Designing a minibinder for Collinsella RecX

The target is the regulatory protein RecX from an unclassified Collinsella.

Target sequence: MCPPIVEVVGLAVCYPDQIARPASGLSRMRPRAEINLSLSDGGVKAIPLAVRAARALDIDAVQLPASLVSVQAYIADVETKACYACLLDMLSRRDYAIEEARTKLISLGFSADASHAAVAKAVDFRFLDDRRFAAYYIEERKRRGWGRRRIEAELRHKGISISDIPGYPDSYFDEDDDAQRAASLLERKRIPESRAYEKLIRFLLGKGFDYSTASRAVRTRLEEEYR

Starting binder: MSIIERFRGLSREELLERFRERFEDKRRRGGSLRGFLFEAAKIVNEFGDVGSLSEDEAKELYRALAKPSSADELFEVFEEIIEEIKR

Here is the predicted structure of the unmutated complex.
Amino acid sequence: MCPPIVEVVGLAVCYPDQIARPASGLSRMRPRAEINLSLSDGGVKAIPLAVRAARALDIDAVQLPASLVSVQAYIADVETKACYACLLDMLSRRDYAIEEARTKLISLGFSADASHAAVAKAVDFRFLDDRRFAAYYIEERKRRGWGRRRIEAELRHKGISISDIPGYPDSYFDEDDDAQRAASLLERKRIPESRAYEKLIRFLLGKGFDYSTASRAVRTRLEEEYR
Amino acid sequence: MSIIERFRGLSREELLERFRERFEDKRRRGGSLRGFLFEAAKIVNEFGDVGSLSEDEAKELYRALAKPSSADELFEVFEEIIEEIKR
């Protein structure tokens, strides 16, 4: 004999307090709304949902009573659609690495499943493409004076392996270009009154140049200054 | 309110006219080619959400939207898409 099937008999949306600051530095996710399901057995089930997804939810479209599974499926479908719409808004402002976009969606309150589905769809439509992103990102950061090591670290942080970048590193870096960029940074830098060699080396290492490039650029700069 | 709720009961032609107006309004406010591209992409997605486009149709339209190199060219492609969808 099967137990009675639990049904949803009521739906309500509870939005977070816009002024509440309960989170410490431990939570980096935006506050979420809750969808409160009143169940036929007298229970209540709370489903957390990104505020944007909760606003997209049409409570009046849900015919009640309904099975718990069907209500959960409807809510998940609304979240998936809202998540993708949010991703398109993000992309209207700039390009993203795939993992960067996924973690941003999670930080906005979307579930892992909705966020994964959204980025997978955008990849399928070529709206997200790590090879394209990396090609642009590397050249843009080189123009800002970043050295190779810093650029690689930032790409890794965004979830891009350099092994997945066609033609890396030779298509993007060579010794003459690296030397010129390092020299340009030193031309604008005041030479320290003490420990100039060590301080200028540390400056270039901090920009992400390797030691051999940095040491040669600093040696050349200091030799020119002596003259 | 939800996109579906806003559009419930509207004909396909009424939906297309509202989306055209939204795109024109963005064009008047100005913006980058990227901004116009993703406004058009959102409109195509909304058609798909209300059942007006198949996934293959959406892919074809996204491909066409990716080709323009200026906002004016993108607007012309968008108008062609709207006219094709009306048929």
């Amino acid at each position: 004999m099967c137990p009675p099937i639990v049904e949803v008999v009521g739906l309500a949306v509870c939005y977070p307090d816009q002024i509440a600051r309960p989170a410490s530095g431990l939570s980096r996710m935006r506050p979420r709304a809750e969808i409160n399901l009143s169940l036929s057995d007298g229970g209540v089930k709370a489903i957390p949902l990104a505020v944007r997804a909760a606003r997209a939810l049409d409570i009046d479209a849900v015919q009640l009573p309904a099975s718990l599974v069907s209500v959960q499926a409807y809510i998940a479908d609304v979240e998936t659609k809202a998540c993708y719409a949010c991703l398109l808004d993000m992309l209207s402002r700039r390009d993203y690495a795939i993992e960067e976009a996924r973690t941003k969606l999670i930080s906005l309150g979307f579930s892992a499943d909705a966020s994964h589905a959204a980025v997978a769809k955008a990849v399928d439509f070529r709206f997200l493409d790590d090879r394209r992103f990396a090609a642009y990102y590397i050249e843009e950061r080189k123009r800002r004076g970043w050295g190779r090591r810093r650029i690689e670290a930032e790409l890794r942080h965004k979830g891009i392996s350099i092994s997945d970048i066609p033609g890396y590193p030779d298509s993007y870096f060579d010794e003459d270009d690296d030397a010129q960029r390092a020299a340009s940074l030193l031309e604008r830098k005041r030479i320290p009154e003490s420990r100039a060699y060590e301080k200028l080396i540390r400056f270039l290492l901090g920009k992400g140049f390797d030691y051999s490039t940095a040491s040669r650029a600093v040696r050349t700069r200091l030799e020119e200054e002596y003259r | 309110m939800s996109i579906i709720e806003r559009f419930r009961g509207l004909s396909r032609e009424e939906l297309l006219e509202r989306f055209r107006e939204r795109f024109e309004d963005k064009r008047r406010r100005g913006g980058s080619l990227r901004g116009f591209l993703f406004e058009a992409a959102k409109i195509v997605n909304e058609f798909g959400d209300v059942g007006s486009l198949s996934e293959d149709e959406a892919k074809e339209l996204y491909r066409a939207l990716a080709k323009p190199s200026s906002a004016d060219e993108l607007f012309e492609v968008f108008e062609e898409i709207i006219e094709e969808i009306k048929r």

Nothing here is measured in a lab: the structures and the outcomes are all a model's predictions.

1. What does F38W do in the binder's third helix? The variant ranks far lower than the starting design, which remains the reference. F38 nestles among the target's L88, L91, S92 and F127, a mostly nonpolar patch well suited to a phenyl ring. With tryptophan, the model finds no reliable placement for the binder, suggesting that the larger double ring does not fit.

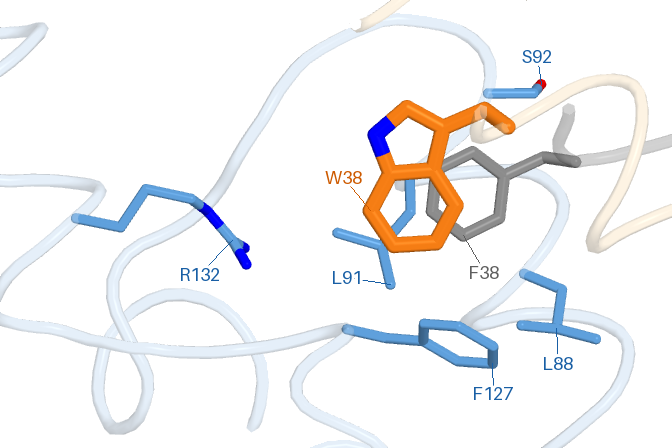
F38W beside the target's L88, L91, S92, F127 and R132, with the old side chain gray, the new one orange and target residues blue. Only one of the repeated predictions is pictured each time, with dashes for its possible hydrogen bonds; the text counts only contacts that most of the models share.

2. How does K42Q fare, one turn along the same helix? It is more likely to bind, by the model, and becomes the reference. Lysine lies against the target's L88 and forms a salt bridge with D89. Glutamine gives up that bridge but keeps L88, reaches A85 and hydrogen-bonds to its backbone. A shorter, neutral amide may suit this spot better than an exposed charge pair.

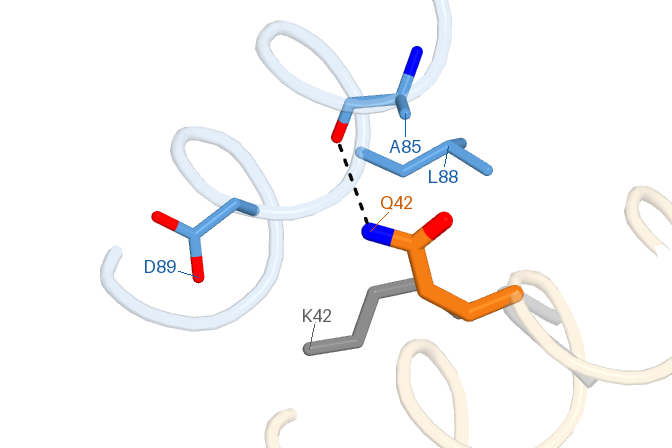
K42Q with the target's A85, L88 and D89.

3. What comes of Y62W, in the fourth helix? The variant ranks lower and is dropped. Tryptophan keeps tyrosine's contacts with the target's F125 and F127 and adds Y84. The binder's R63 also meets F125, while its K59 loses a salt bridge with the target's D124. The extra bulk may shift this helix unfavorably despite the added contacts.

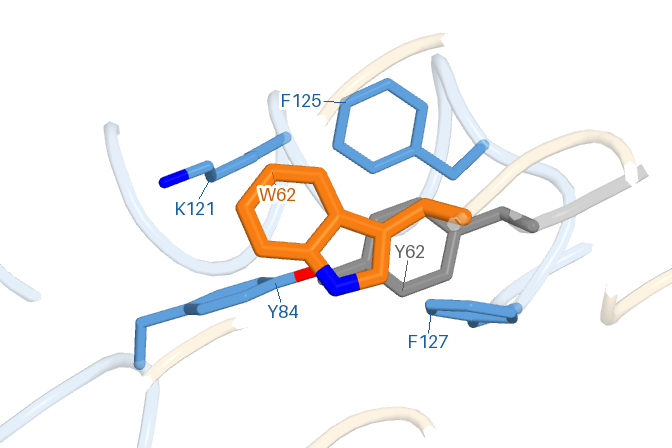
Y62W with the target's Y84, K121, F125 and F127.

4. Does I4Y, in the first helix, make a difference? It ranks about level with the reference and is not kept. Isoleucine only grazes the target's D58, A61 and Y74, and tyrosine finds no lasting partner, so this position seems to contribute little.

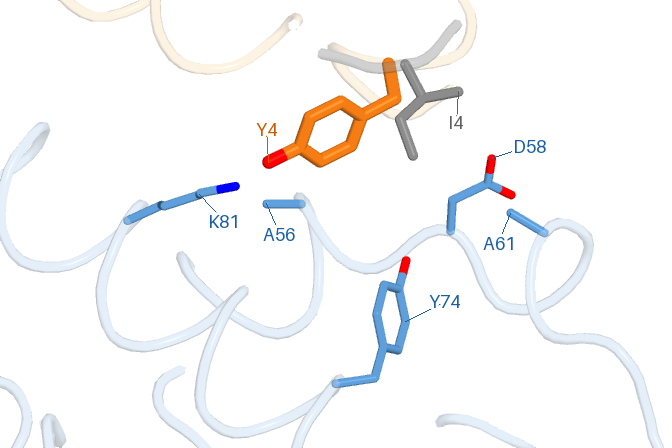
I4Y with the target's A56, D58, A61, Y74 and K81.

5. What happens with N45F, in the third helix? This variant is far less likely to bind, by the model, and is discarded. Asparagine rests against the target's Y84 and L88 and hydrogen-bonds to K121. Phenylalanine cannot make that bond, but the model cannot place the variant with any certainty, so the cause stays open.

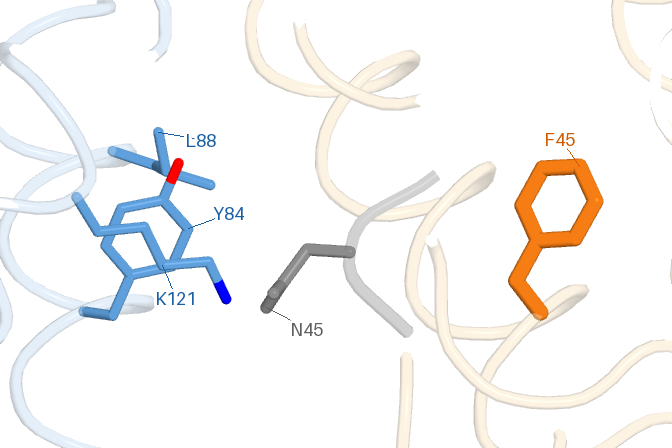
N45F, laid onto the earlier design's pose, with the target's Y84, L88 and K121.

6. And N45T, at the same position? It ranks lower, so asparagine stays. Threonine still touches the target's Y84 but loses L88 and the hydrogen bond to K121. Although polar, it branches close to the backbone and probably lacks the reach to cover the same surface.

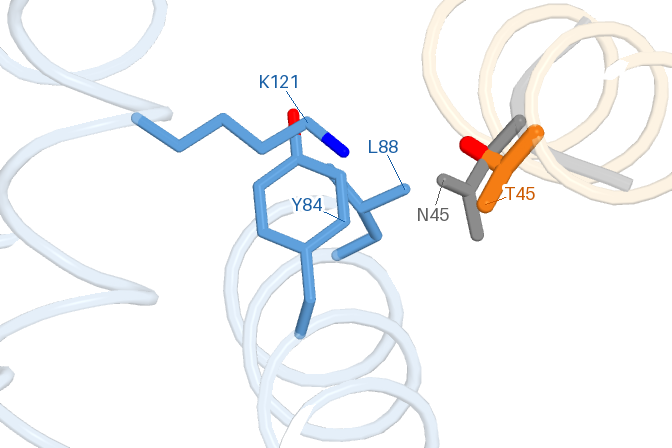
N45T with the target's Y84, L88 and K121.

7. What is the effect of I85L, in the fifth helix? The variant ranks higher and becomes the reference, now carrying K42Q and I85L. Neither isoleucine nor leucine makes lasting contact with the target, so the interface does not explain the gain. Leucine generally favors helices more than isoleucine does and might steady the binder's own fold.

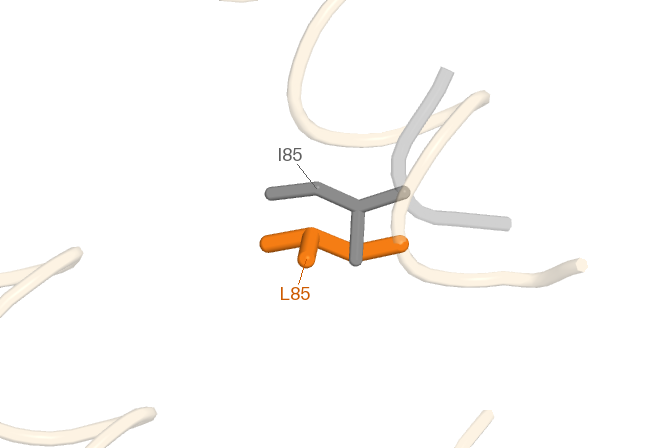
I85L, with no target residue near enough to be drawn.

8. How do E5D in the first helix and F38Y and N45M in the third fare together? The variant is less likely to bind, by the model, and none is kept. Aspartate at 5 stops touching the target's D58 but leaves a like charge near it. Tyrosine at 38 keeps all of phenylalanine's partners, and methionine at 45 adds the target's A85 to Y84. The binder's R34 gains contact with the target's L91, while Q42 loses its packing against A85 and a hydrogen bond it makes to D89 in the reference. Those losses may matter, but no single edit can be blamed.

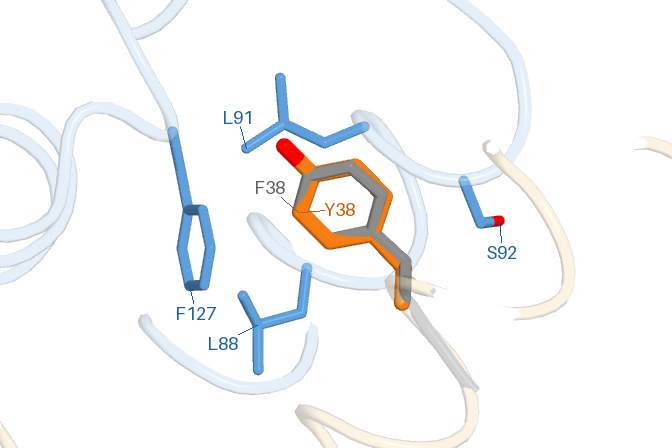
F38Y with the target's L88, L91, S92 and F127.

9. What does R63Y do in the fourth helix? It leaves the ranking essentially unchanged, and the reference stands. Arginine has no consistent partner in this reference, whereas tyrosine leans on the target's F125 and hydrogen-bonds to the backbone of D124. These new contacts bring no predicted benefit.

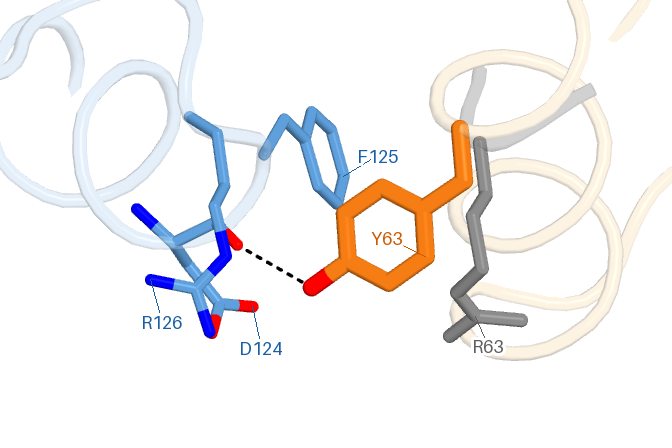
R63Y with the target's D124, F125 and R126.

10. How does the model respond to R34F, in the third helix? The variant ranks far lower and is set aside. Arginine hydrogen-bonds to the backbone of the target's L91, lies along S92, R94 and D95, and forms a salt bridge with D95, despite the like charge of R132 nearby. Phenylalanine offers neither charge nor side-chain hydrogen bonds, which plausibly explains why no dependable binding arrangement emerges.

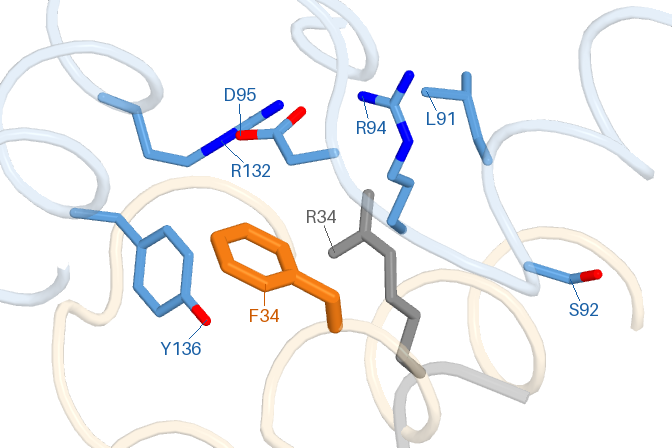
R34F with the target's L91, S92, R94, D95, R132 and Y136.

11. What if R34F comes with E5Q in the first helix and R8I in the loop after it? The variant is far less likely to bind than the reference, by the model, and is dropped. E5Q removes a negative charge near the target's D58, but R8I removes a salt bridge to that same residue. The binder's placement is again uncertain. R34F alone suffices for a large fall, so little can be learned about the other two edits.

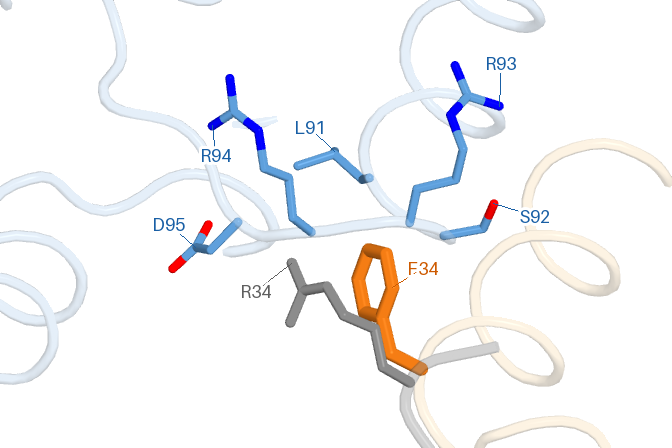
R34F, laid onto the earlier design's pose, with the target's L91, S92, R93, R94 and D95.

12. What comes of G35S and D49Q in the third helix, with Y62T in the fourth? The variant ranks higher, and all three edits enter the reference. Serine at 35 just brushes the target's S92, as glycine does. Glutamine at 49 keeps aspartate's contact with the target's K81, and threonine at 62 keeps tyrosine's with F125 and F127. Elsewhere, the binder's L37 meets F127, R34 settles against L91, and S2 gains a backbone hydrogen bond with the target's R55, though K59 loses its salt bridge with D124. The smaller residue at 62 may let the binder sit closer, but the credit belongs to the set.

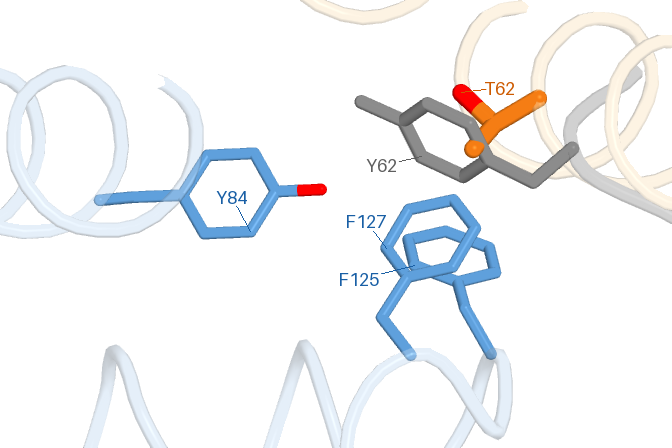
Y62T with the target's Y84, F125 and F127.

13. How does R34V compare with this reference? It ranks far lower, and arginine stays. Valine only skims the target's L91, losing the hydrogen bonds to the backbones of L91 and R94 and the salt bridge with D95. The binder's S2 also loses its bond to the target's R55. A short nonpolar side chain apparently cannot engage this polar loop.

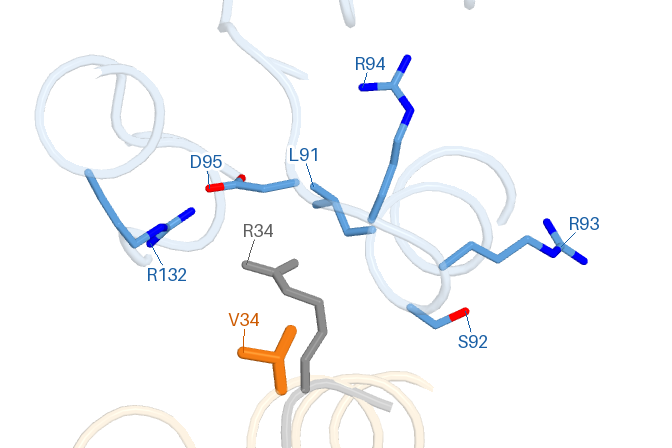
R34V with the target's L91, S92, R93, R94, D95 and R132.

14. What happens when M1E, at the chain's start, joins A41F and Q42W in the third helix? The variant is far less likely to bind, by the model, and is discarded. In the reference, M1 shares a backbone hydrogen bond with the target's R55, A41 tucks against L88 and F127, and Q42 hydrogen-bonds to A85 and D89. The variant has no trustworthy placement. Two large rings could crowd the closely fitted helix, though the three edits cannot be separated.

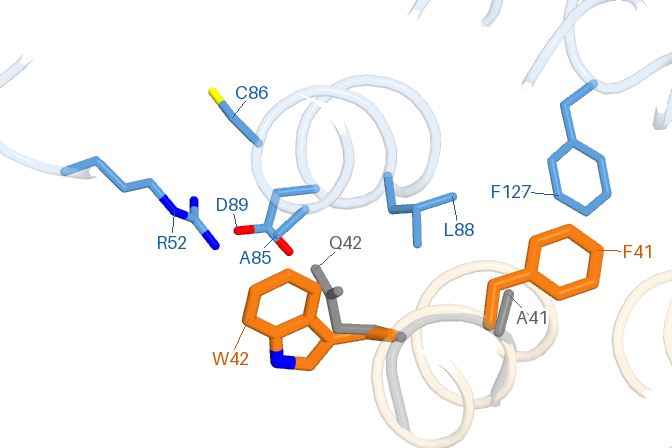
Q42W and A41F, laid onto the earlier design's pose, with the target's R52, A85, C86, L88, D89 and F127.

15. How does N45F fare with V50L in the third helix and D56A in the fourth? The variant ranks about the same as the reference and is not adopted. Phenylalanine keeps the target's Y84 and trades L88 for K81, while positions 50 and 56 make no lasting target contact before or after. The binder's S2 and Q42 lose their hydrogen bonds to the target's R55 and D89, respectively. The large cost of N45F in variant 5 thus seems to depend on context, either these companion edits or the changed reference.

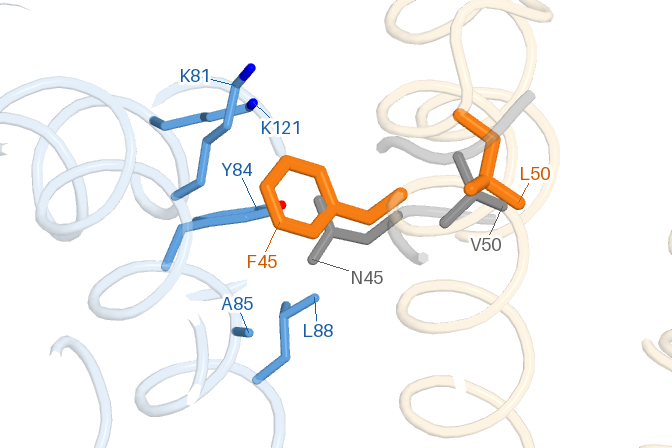
N45F and V50L with the target's K81, Y84, A85, L88 and K121.

16. What does S2F do in the binder's opening loop? It is about as likely to bind as the reference, by the model, and is not kept. Serine touches the target's A56 and D58 and shares a backbone hydrogen bond with R55. Phenylalanine keeps none of this, and the binder's E5 no longer sits near the like charge of the target's D60. Either these contacts matter little, or the eased repulsion offsets their loss.

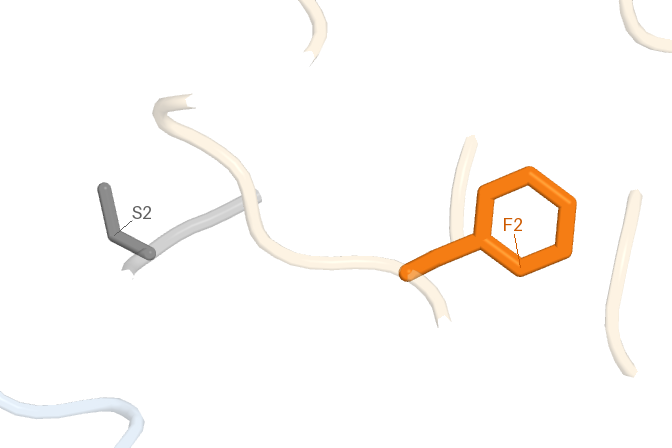
S2F, with the old binder laid onto the new pose and no target residue near enough to be drawn.

17. What about R34Q, back in the third helix? The variant ranks far lower, so the reference stands. Glutamine preserves the hydrogen bonds to the backbones of the target's L91 and R94 and still rests against R94. It loses the salt bridge with D95 and the packing against L91, S92 and D95. Hydrogen bonding alone appears insufficient, which points to arginine's charge and length.

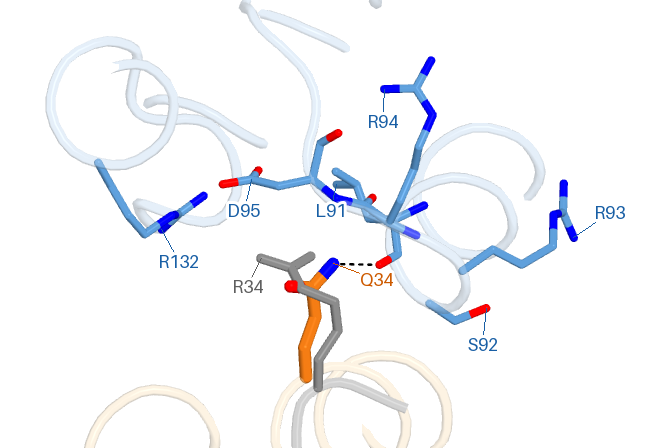
R34Q with the target's L91, S92, R93, R94, D95 and R132.

The best design overall is variant 12, carrying G35S, K42Q, D49Q, Y62T and I85L. It ranks far higher than the start, and the model is confident of its interface.

Final binder: MSIIERFRGLSREELLERFRERFEDKRRRGGSLRSFLFEAAQIVNEFGQVGSLSEDEAKELTRALAKPSSADELFEVFEEIIEELKR

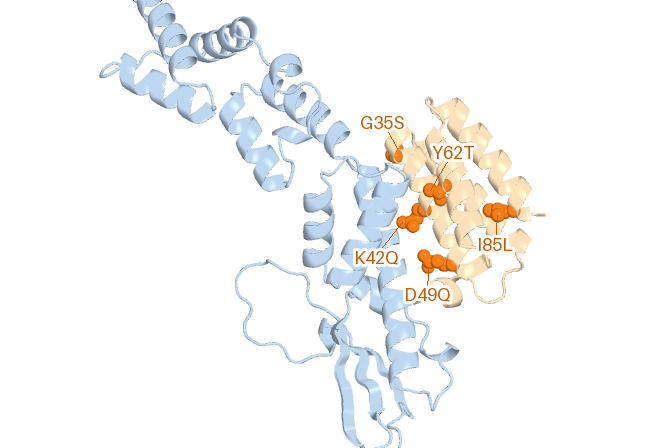
The whole final complex, with the target pale blue, the binder pale orange and the side chains that differ from the start as orange spheres.

So what does this target want from a binder? The predictions favor an interface carried by the third helix. Position 34 calls for arginine, long and positive enough to reach the target's D95 while bonding to the L91 and R94 backbones. Phenylalanine at 38 suits the patch around the target's L88, L91 and F127, with the binder's L37 and small A41 alongside. At 42, glutamine is preferred to lysine against the target's A85 and D89. At 45, asparagine covers the target's Y84 and L88, and no tested replacement improves on it.

In the fourth helix, threonine at 62 is enough to meet the target's F125 and F127, although its advantage appears only together with G35S and D49Q. Leucine is favored at the binder's position 85, away from the interface, while the edits at 2, 4 and 63 change little. The predictions argue against replacing R34, putting tryptophan at 38 or 62, or using threonine at 45, and more tentatively against large rings at both 41 and 42.